A phenylalanine set in a loop, with a tyrosine and a leucine nearby, offers a hydrophobic foothold on the target, the transcription antitermination protein RfaH from Alphaproteobacteria. The starting binder was a three-helix miniprotein of 70 residues. Every structure was computed, and every change in binding reflects a prediction model's assessment of the interface rather than a measurement.

Target: MTPSGQQWYVVQTHPHAEGKAVVHLRRQGFEVYLPRYAKRRRHARRVEVMASPLFPRYLFVAIDLIHQRWRVIRSTVGVANLVCSGDEPAPIAGDVISRLKRREDSKGCVQLDLAPRFSAGDVVRVVDGAFSDCLGLFESMNDDERVLVLLDLLGRKVRVTMSMDTIEAA

Starting binder: SSLLDFADILIKVLEVIRKQPGSKRSKARNQLYKWLKRLEKLLKESEDEDSEEAKKWRSKVSKMLKKFQQ

Structure prediction before any mutation:
């Protein structure tokens, strides 16, 4: 629980401005939390791990609405908006921030505890798009959102990059 | 479990983000939708089907996913 009178609120940043917003909000005296996760990304022939915002364009700020000049948040560099319900900032329910922090590893990245959906060689079915209903072999994750699948198209083996959301286990 | 804890966190964050005008197309909303879809599939695949807590969370995740389709 934060100190008496403080609650956590949500700030929307401009695109790619999460880090900038953290710096400027902290300069104004606010406690700020930008949760990140270890995002895997295939670049050329390598898989790279990068600390990426868990909620792109969103971060959290602790505010005592009575004793802090919270209205300056909307004019802070990197900040697009303070999320409100009507005229009042909308607080995050429960102990969400402490629970996210407890999931952080030694590098400060939130552990998602999401097992891989597929292994190389698994048979998958395409459920959307131009290849709908095709069967293929899962080869690899290109990143958290896209996968490489080997399809048999007109008698030829073709590697196609597609959204992970467009395949399912066959 | 750790999956249920993360699902609860995601739902609570999304409930606040949804209050913001124009949030329907935000990148964060799309990312949360994708995390929720992954959680839904994991809950169906790796859980004890007789667990009442798991059934409760499958229902909550499914309801939230339907809100994204509107």
């Amino acid at each position: 629980m934060t100190p008496s009178g403080q609650q956590w609120y949500v700030v929307q940043t401009h695109p790619h401005a999460e880090g900038k917003a953290v710096v400027h909000l902290r300069r104004q005296g606010f406690e700020v939390y930008l949760p990140r996760y270890a995002k895997r990304r295939r670049h050329a022939r390598r898989v790279e791990v990068m600390a990426s915002p868990l909620f792109p364009r969103y971060l959290f700020v602790a505010i005592d609405l009575i004793h802090q000049r919270w209205r300056v948040i909307r004019s802070t560099v990197g900040v697009a908006n303070l999320v409100c319900s009507g005229d009042e900032p909308a607080p995050i329910a429960g102990d969400v921030i402490s629970r996210l922090k407890r999931r952080e590893d030694s590098k400060g990245c939130v552990q998602l505890d999401l097992a891989p959906r597929f292994s190389a060689g698994d048979v998958v079915r395409v459920v959307d798009g131009a290849f709908s209903d095709c069967l293929g072999l899962f080869e690899s994750m290109n990143d958290d959102e896209r996968v490489l699948v080997l399809l048999d198209l007109l008698g030829r083996k073709v590697r196609v990059t597609m959204s992970m959301d467009t395949i399912e286990a066959a | 479990s750790s999956l249920l804890d993360f699902a609860d966190i995601l739902i609570k964050v999304l409930e606040v983000i949804r209050k913001q005008p124009g949030s329907k197309r935000s990148k964060a909303r799309n990312q949360l939708y994708k995390w929720l879809k992954r959680l839904e599939k994991l809950l169906k695949e790796s859980e004890d089907e007789d667990s009442e807590e798991a059934k409760k969370w499958r229902s909550k995740v499914s309801k939230m996913l339907k809100k994204f389709q509107q």

Each candidate was made from the baseline, the best design up to that point, and compared with it.

The first candidate carried Q20S/K63R. Binder Q20 hydrogen-bonded to target Q12 and Y58, while K63 had no stable partner. Predicted affinity increased, and this became the baseline. Serine kept the Y58 bond, and the backbone of binder P21 took over at Q12. A shorter side chain may have let the loop sit closer, though neither edit was tested alone.

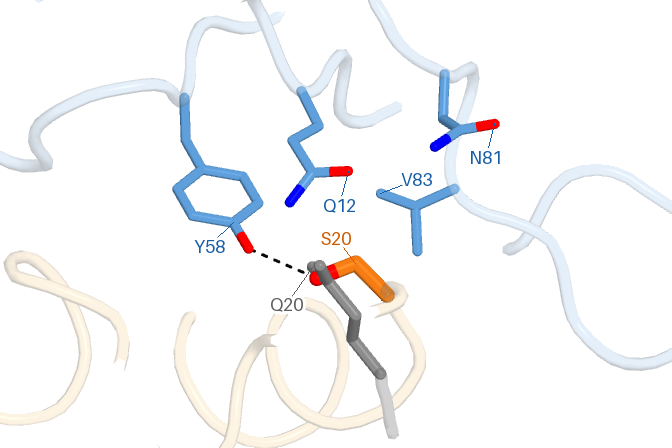
Q20S near target Q12, Y58, N81 and V83, with the old side chain gray, the new one orange and target residues blue. In every panel, a dashed line is a polar contact in that particular model; the text counts only contacts that most of the models share.

L10F enlarged a leucine resting against target F55. Predicted binding hardly changed, so the baseline stood. Phenylalanine met the same partner, but several neighboring contacts slipped, perhaps offsetting the extra surface.

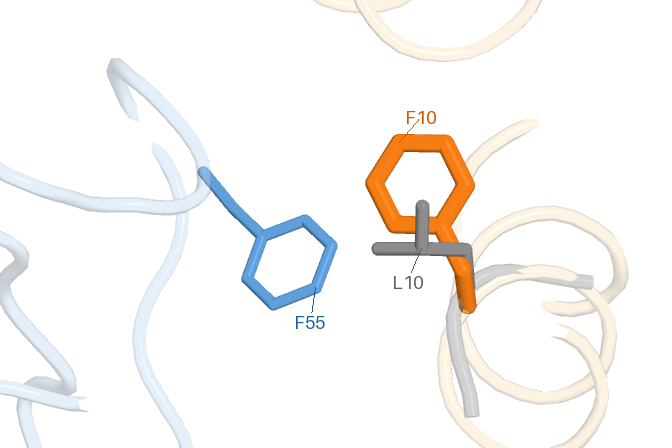
L10F beside target F55.

F6R replaced a ring lying against target R103 and L112. The calculation showed no clear preference, and the edit was dropped. Arginine kept both contacts and bonded to the L112 backbone, a benefit possibly canceled by repulsion from R103.

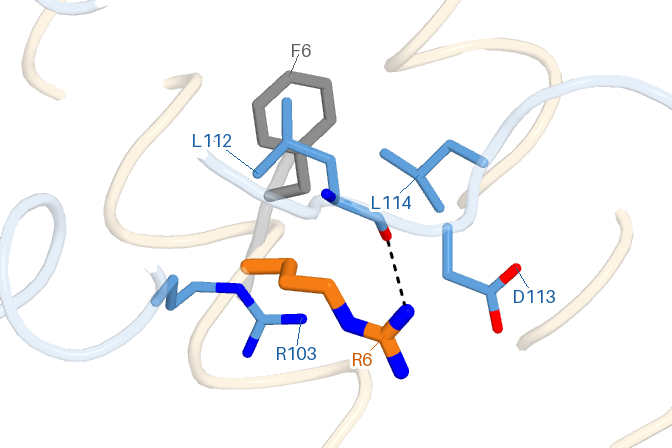
F6R among target R103, L112, D113 and L114.

In L3V/L43I, binder L3 only grazed target D113, and L43 had no lasting contact. Predicted affinity stayed level and the baseline was retained. These conservative swaps left the contacts as they were.

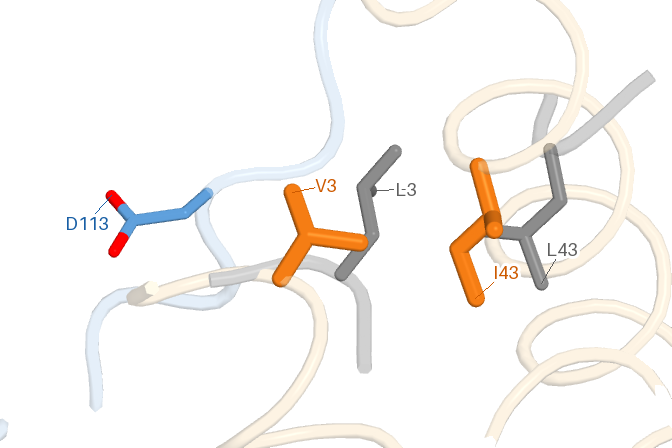
L3V/L43I, with target D113.

S26A removed a hydroxyl at the fringe of target Y58. The result was a predicted loss, and serine stayed. Alanine brushed Y58 just as lightly. Binder K41 lost a bond to the target I167 backbone, but the local contacts offer no explanation.

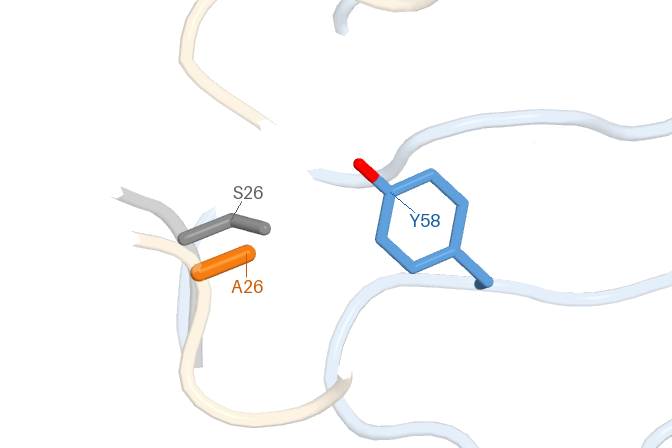
S26A near target Y58.

I17L/E40R/L43I/E49P altered an isoleucine lying against target Y58 and three residues without stable target contacts. Predicted binding was stronger, and all four edits entered the baseline. L17 stayed against Y58, and binder S20 gained a bond to target Q12. Leucine may have fitted better, or the other edits may have influenced the fold.

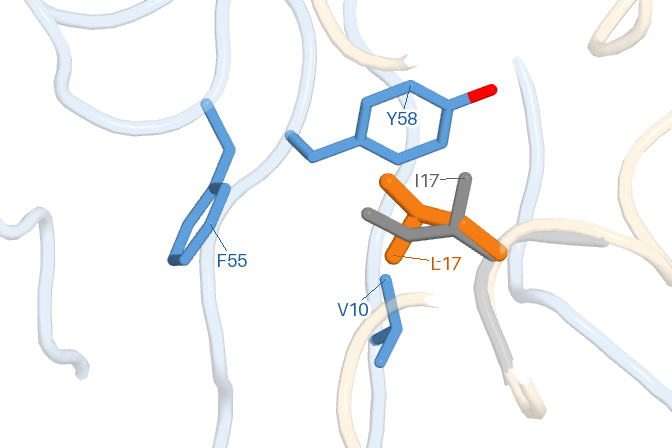
I17L with target V10, F55 and Y58.

L17I/S20V/Q31K/R38S changed two binder residues touching target Y58, along with Q31, which bonded to target Y37 and L54, and R38, which formed a salt bridge with target D165. The calculation disfavored the set, and it was discarded. I17 still met Y58, but the polar bonds at the other three positions vanished, and K31 approached target K39. Lost bonds and like-charge repulsion were plausible causes.

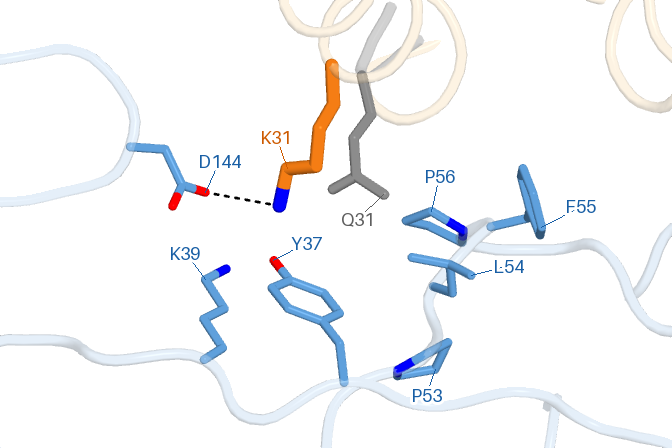
Q31K near target Y37, K39, L54 and P56.

D5M/K19R/R38N/E45N replaced two salt-bridging residues, D5 (to target R99 and R103) and R38 (to target D165), and two peripheral ones. Predicted affinity decreased sharply, leaving the baseline in place. R19 bonded to target S85, but the neutral M5 and N38 lost the bridges, probably a much greater cost.

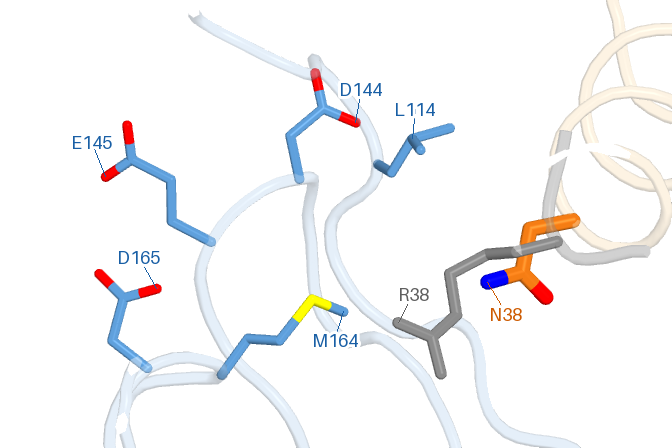
R38N near target L114, D144, E145, M164 and D165.

S23G removed a loop side chain that skimmed target Y58. The edit was expected to enhance affinity and joined the baseline. Glycine had no stable target contact, yet the pose shifted: binder L3 reached target L114, L17 reached target F55, and the third helix lay along the target. Glycine's backbone freedom may have allowed this arrangement.

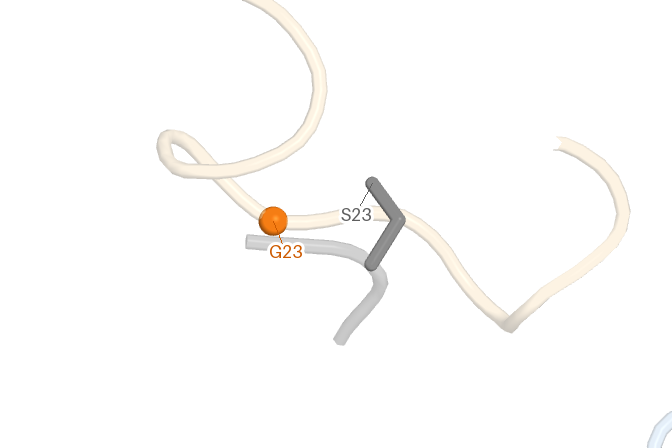
S23G, with the old binder laid onto the new pose and no target residue close enough to draw.

L65E/F68Y changed third-helix residues resting on target L114 and on target F55 and P56, respectively. Predicted binding was weaker, and both edits were rejected. The pose moved, and neither replacement held a contact. A charge and a hydroxyl may have suited these nonpolar surfaces poorly.

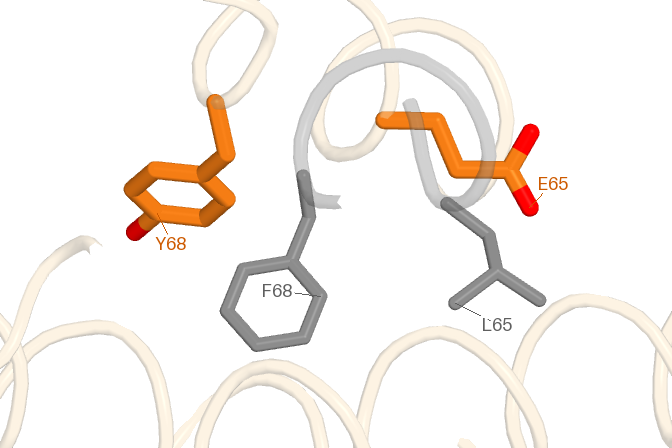
F68Y/L65E, with the old binder laid onto the new pose and no target residue close enough to draw.

In L10R/S20F/K55H/R63I, the original residues met target F55, Y58, D122 and E168, respectively, the latter two through salt bridges. A large predicted loss ruled the candidate out. In a shifted pose, both bridges disappeared, R10 scarcely reached target F55, and F20 lay against target N81 and V83 instead of Y58. Any of these changes could have contributed.

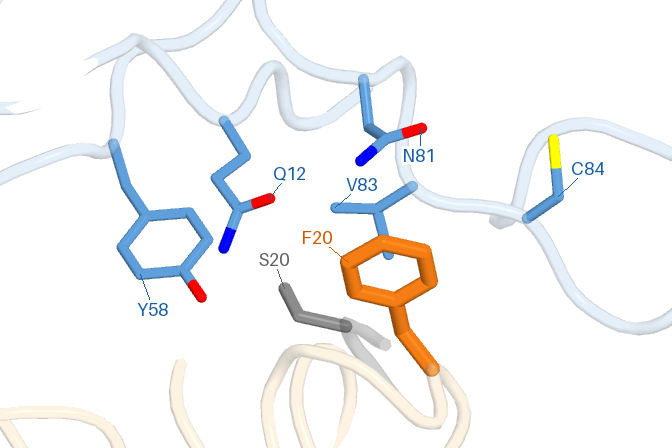
S20F among target Q12, Y58, N81, V83 and C84.

R58I/L65Y edited two binder residues touching target L114; R58 also lay along target P116 and bonded to the backbone of L114 and A115. The calculation strongly disfavored the pair, and the baseline remained. Both replacements still touched L114, and Y65 bonded to the target L54 backbone. However, the R58 bonds were gone, as were P116 contacts from binder positions 55, 58 and 59, suggesting a loosened hold on this loop.

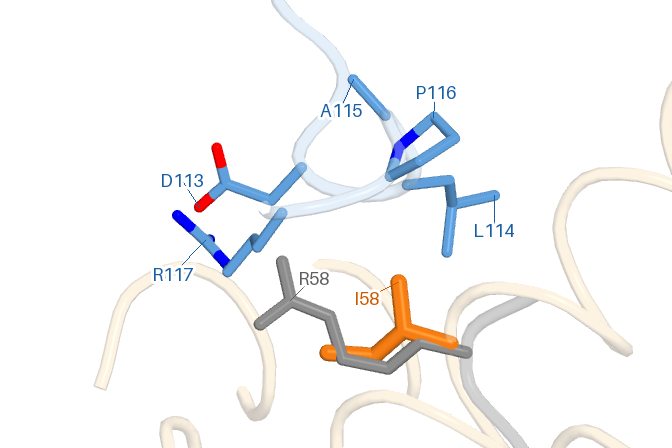
R58I beside the target loop from D113 to R117.

F6Y added a hydroxyl to a ring that now touched target R103, L112 and L114. Predicted affinity decreased, so phenylalanine was kept. The pose shifted, and both Y6 and binder L3 lost L114. The hydroxyl may have been hard to accommodate in this arrangement.

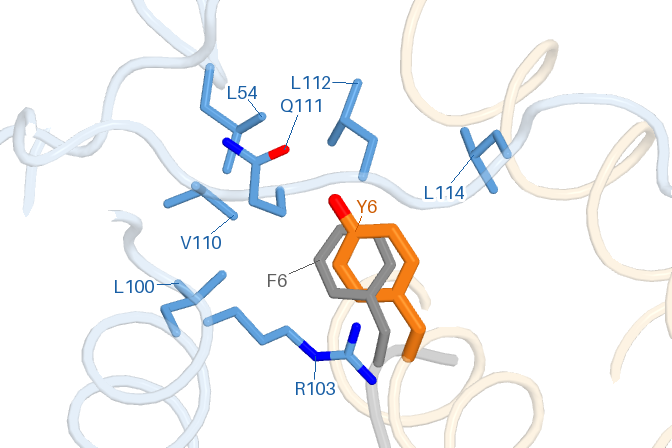
F6Y among target L54, L100, R103, L112 and L114.

F6L/F68Q removed that same ring and the one against target F55 and P56. The pair was expected to reduce affinity and was not adopted. As the pose moved, L6 lost target L114 and Q68 had no stable partner, consistent with reduced hydrophobic contact at either position.

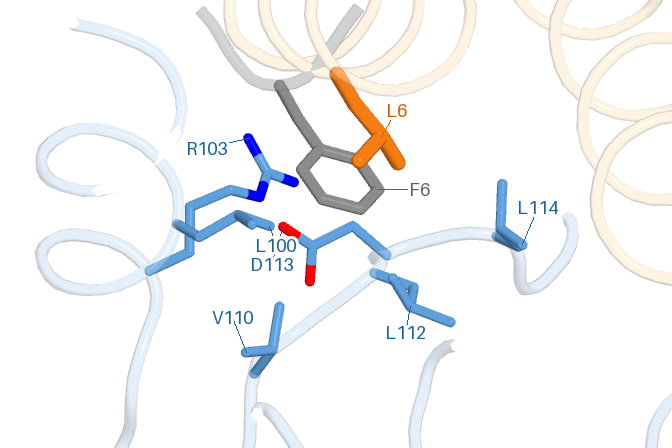
F6L near target L100, R103, L112 and L114.

L3V/K44R shortened a leucine against target L114 and swapped a lysine without lasting contacts. The prediction was essentially unchanged, and so was the baseline. V3 only brushed L114, suggesting that this contact was dispensable.

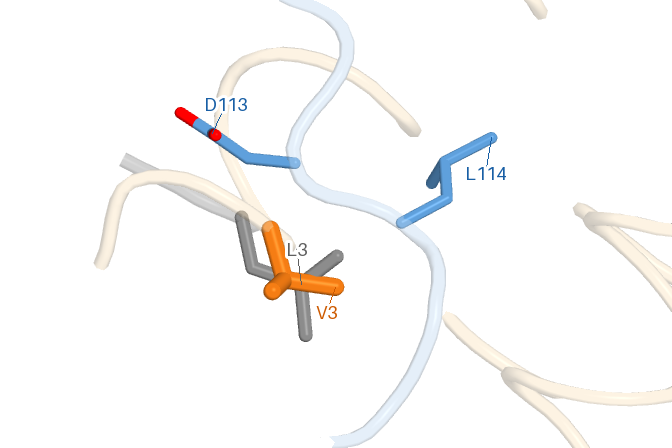
L3V near target D113 and L114.

In L65R/K66R, binder L65 touched target L114, and K66 formed a salt bridge with target D165. Neither a gain nor a loss was predicted, and the edits were set aside. R66 preserved the bridge, while R65 lay against target L112 and L114, its long aliphatic stem perhaps standing in for leucine.

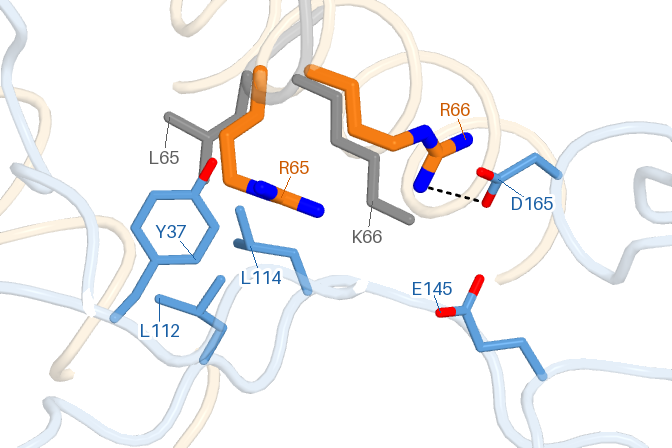
K66R/L65R near target Y37, L112, L114, E145 and D165.

L3E/K55R changed the leucine on target L114 and a lysine that met target P116 and D122. Predicted affinity was similar, and the baseline was kept. E3 still touched L114, but R55 lost the D122 bridge and binder R58 lost its backbone bonds. Those interactions therefore seemed not to be essential, although a new contact between binder K56 and target A169 may have compensated.

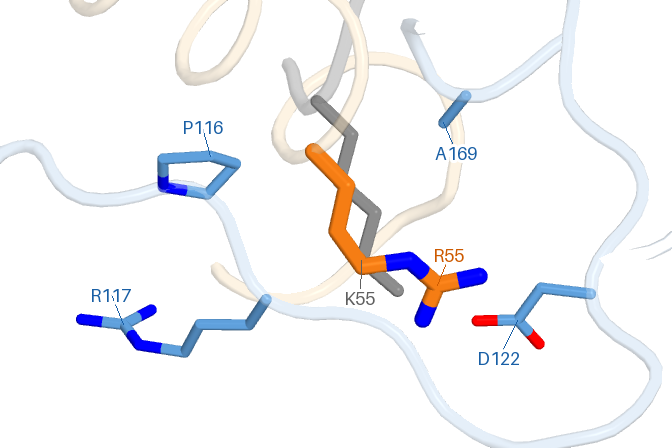
K55R near target P116, R117, D122 and A169.

L3R/K55Y/R58F/S62V replaced four residues lining target L114, A115 and P116. Predicted binding weakened, and the set was rejected. R3 formed a salt bridge with target D113, but the pose shifted and the three third-helix replacements lost contact. Their bulkier or less polar side chains may have fitted this loop poorly.

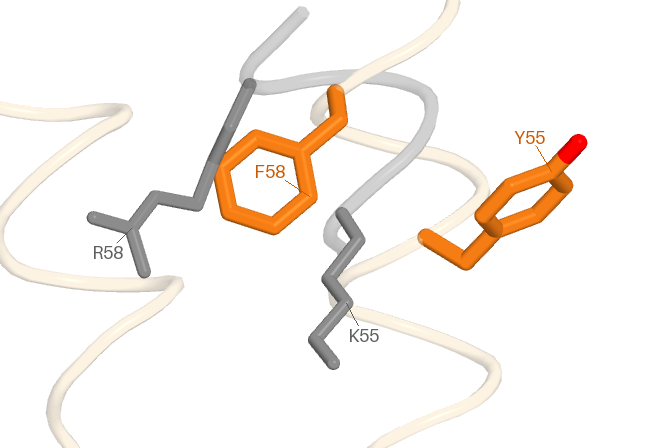
R58F/K55Y, with the old binder laid onto the new pose and no target residue close enough to draw.

The best design overall carried I17L/Q20S/S23G/E40R/L43I/E49P/K63R. Its predicted binding was far stronger than that of the starting binder, and its interface was modelled with confidence.

Final binder: SSLLDFADILIKVLEVLRKSPGGKRSKARNQLYKWLKRLRKLIKESEDPDSEEAKKWRSKVSRMLKKFQQ

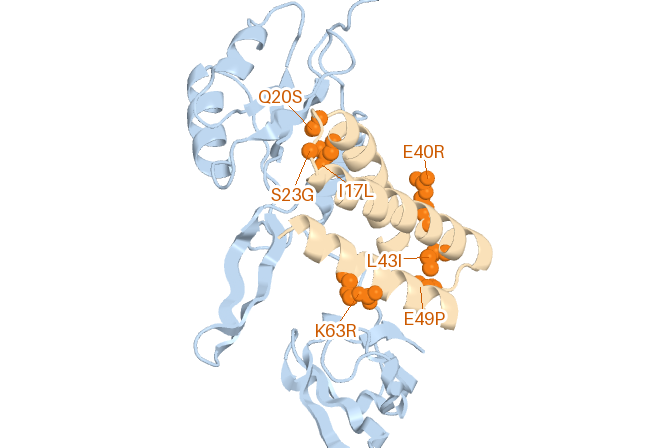
The final complex, with the target pale blue, the binder pale orange and side chains that differ from the start as orange spheres.

The predictions favored a binder that covered target F55 with nonpolar side chains, here L10, V13, L17 and F68, and placed phenylalanine at position 6 against target L112 and L114. Near target Y58, they favored a small hydrogen-bonding serine at 20, a retained serine at 26 and glycine at 23. Complementary charges surrounded this core: binder D5 and D8 faced target R99, D5 also reached R103, and positive side chains at 63 and 66 met target E168 and D165. Long, basic residues at binder positions 55 and 58 lay along target P116, while position 3 tolerated valine or glutamate and position 65 tolerated arginine.

The calculation disfavored tyrosine at position 6 in the final pose. It also disfavored candidates with hydrophobic replacements at 20 or 58, polar replacements at 68, glutamate or tyrosine at 65, or several salt bridges removed at once, although those edits came in combinations and their individual effects remained uncertain.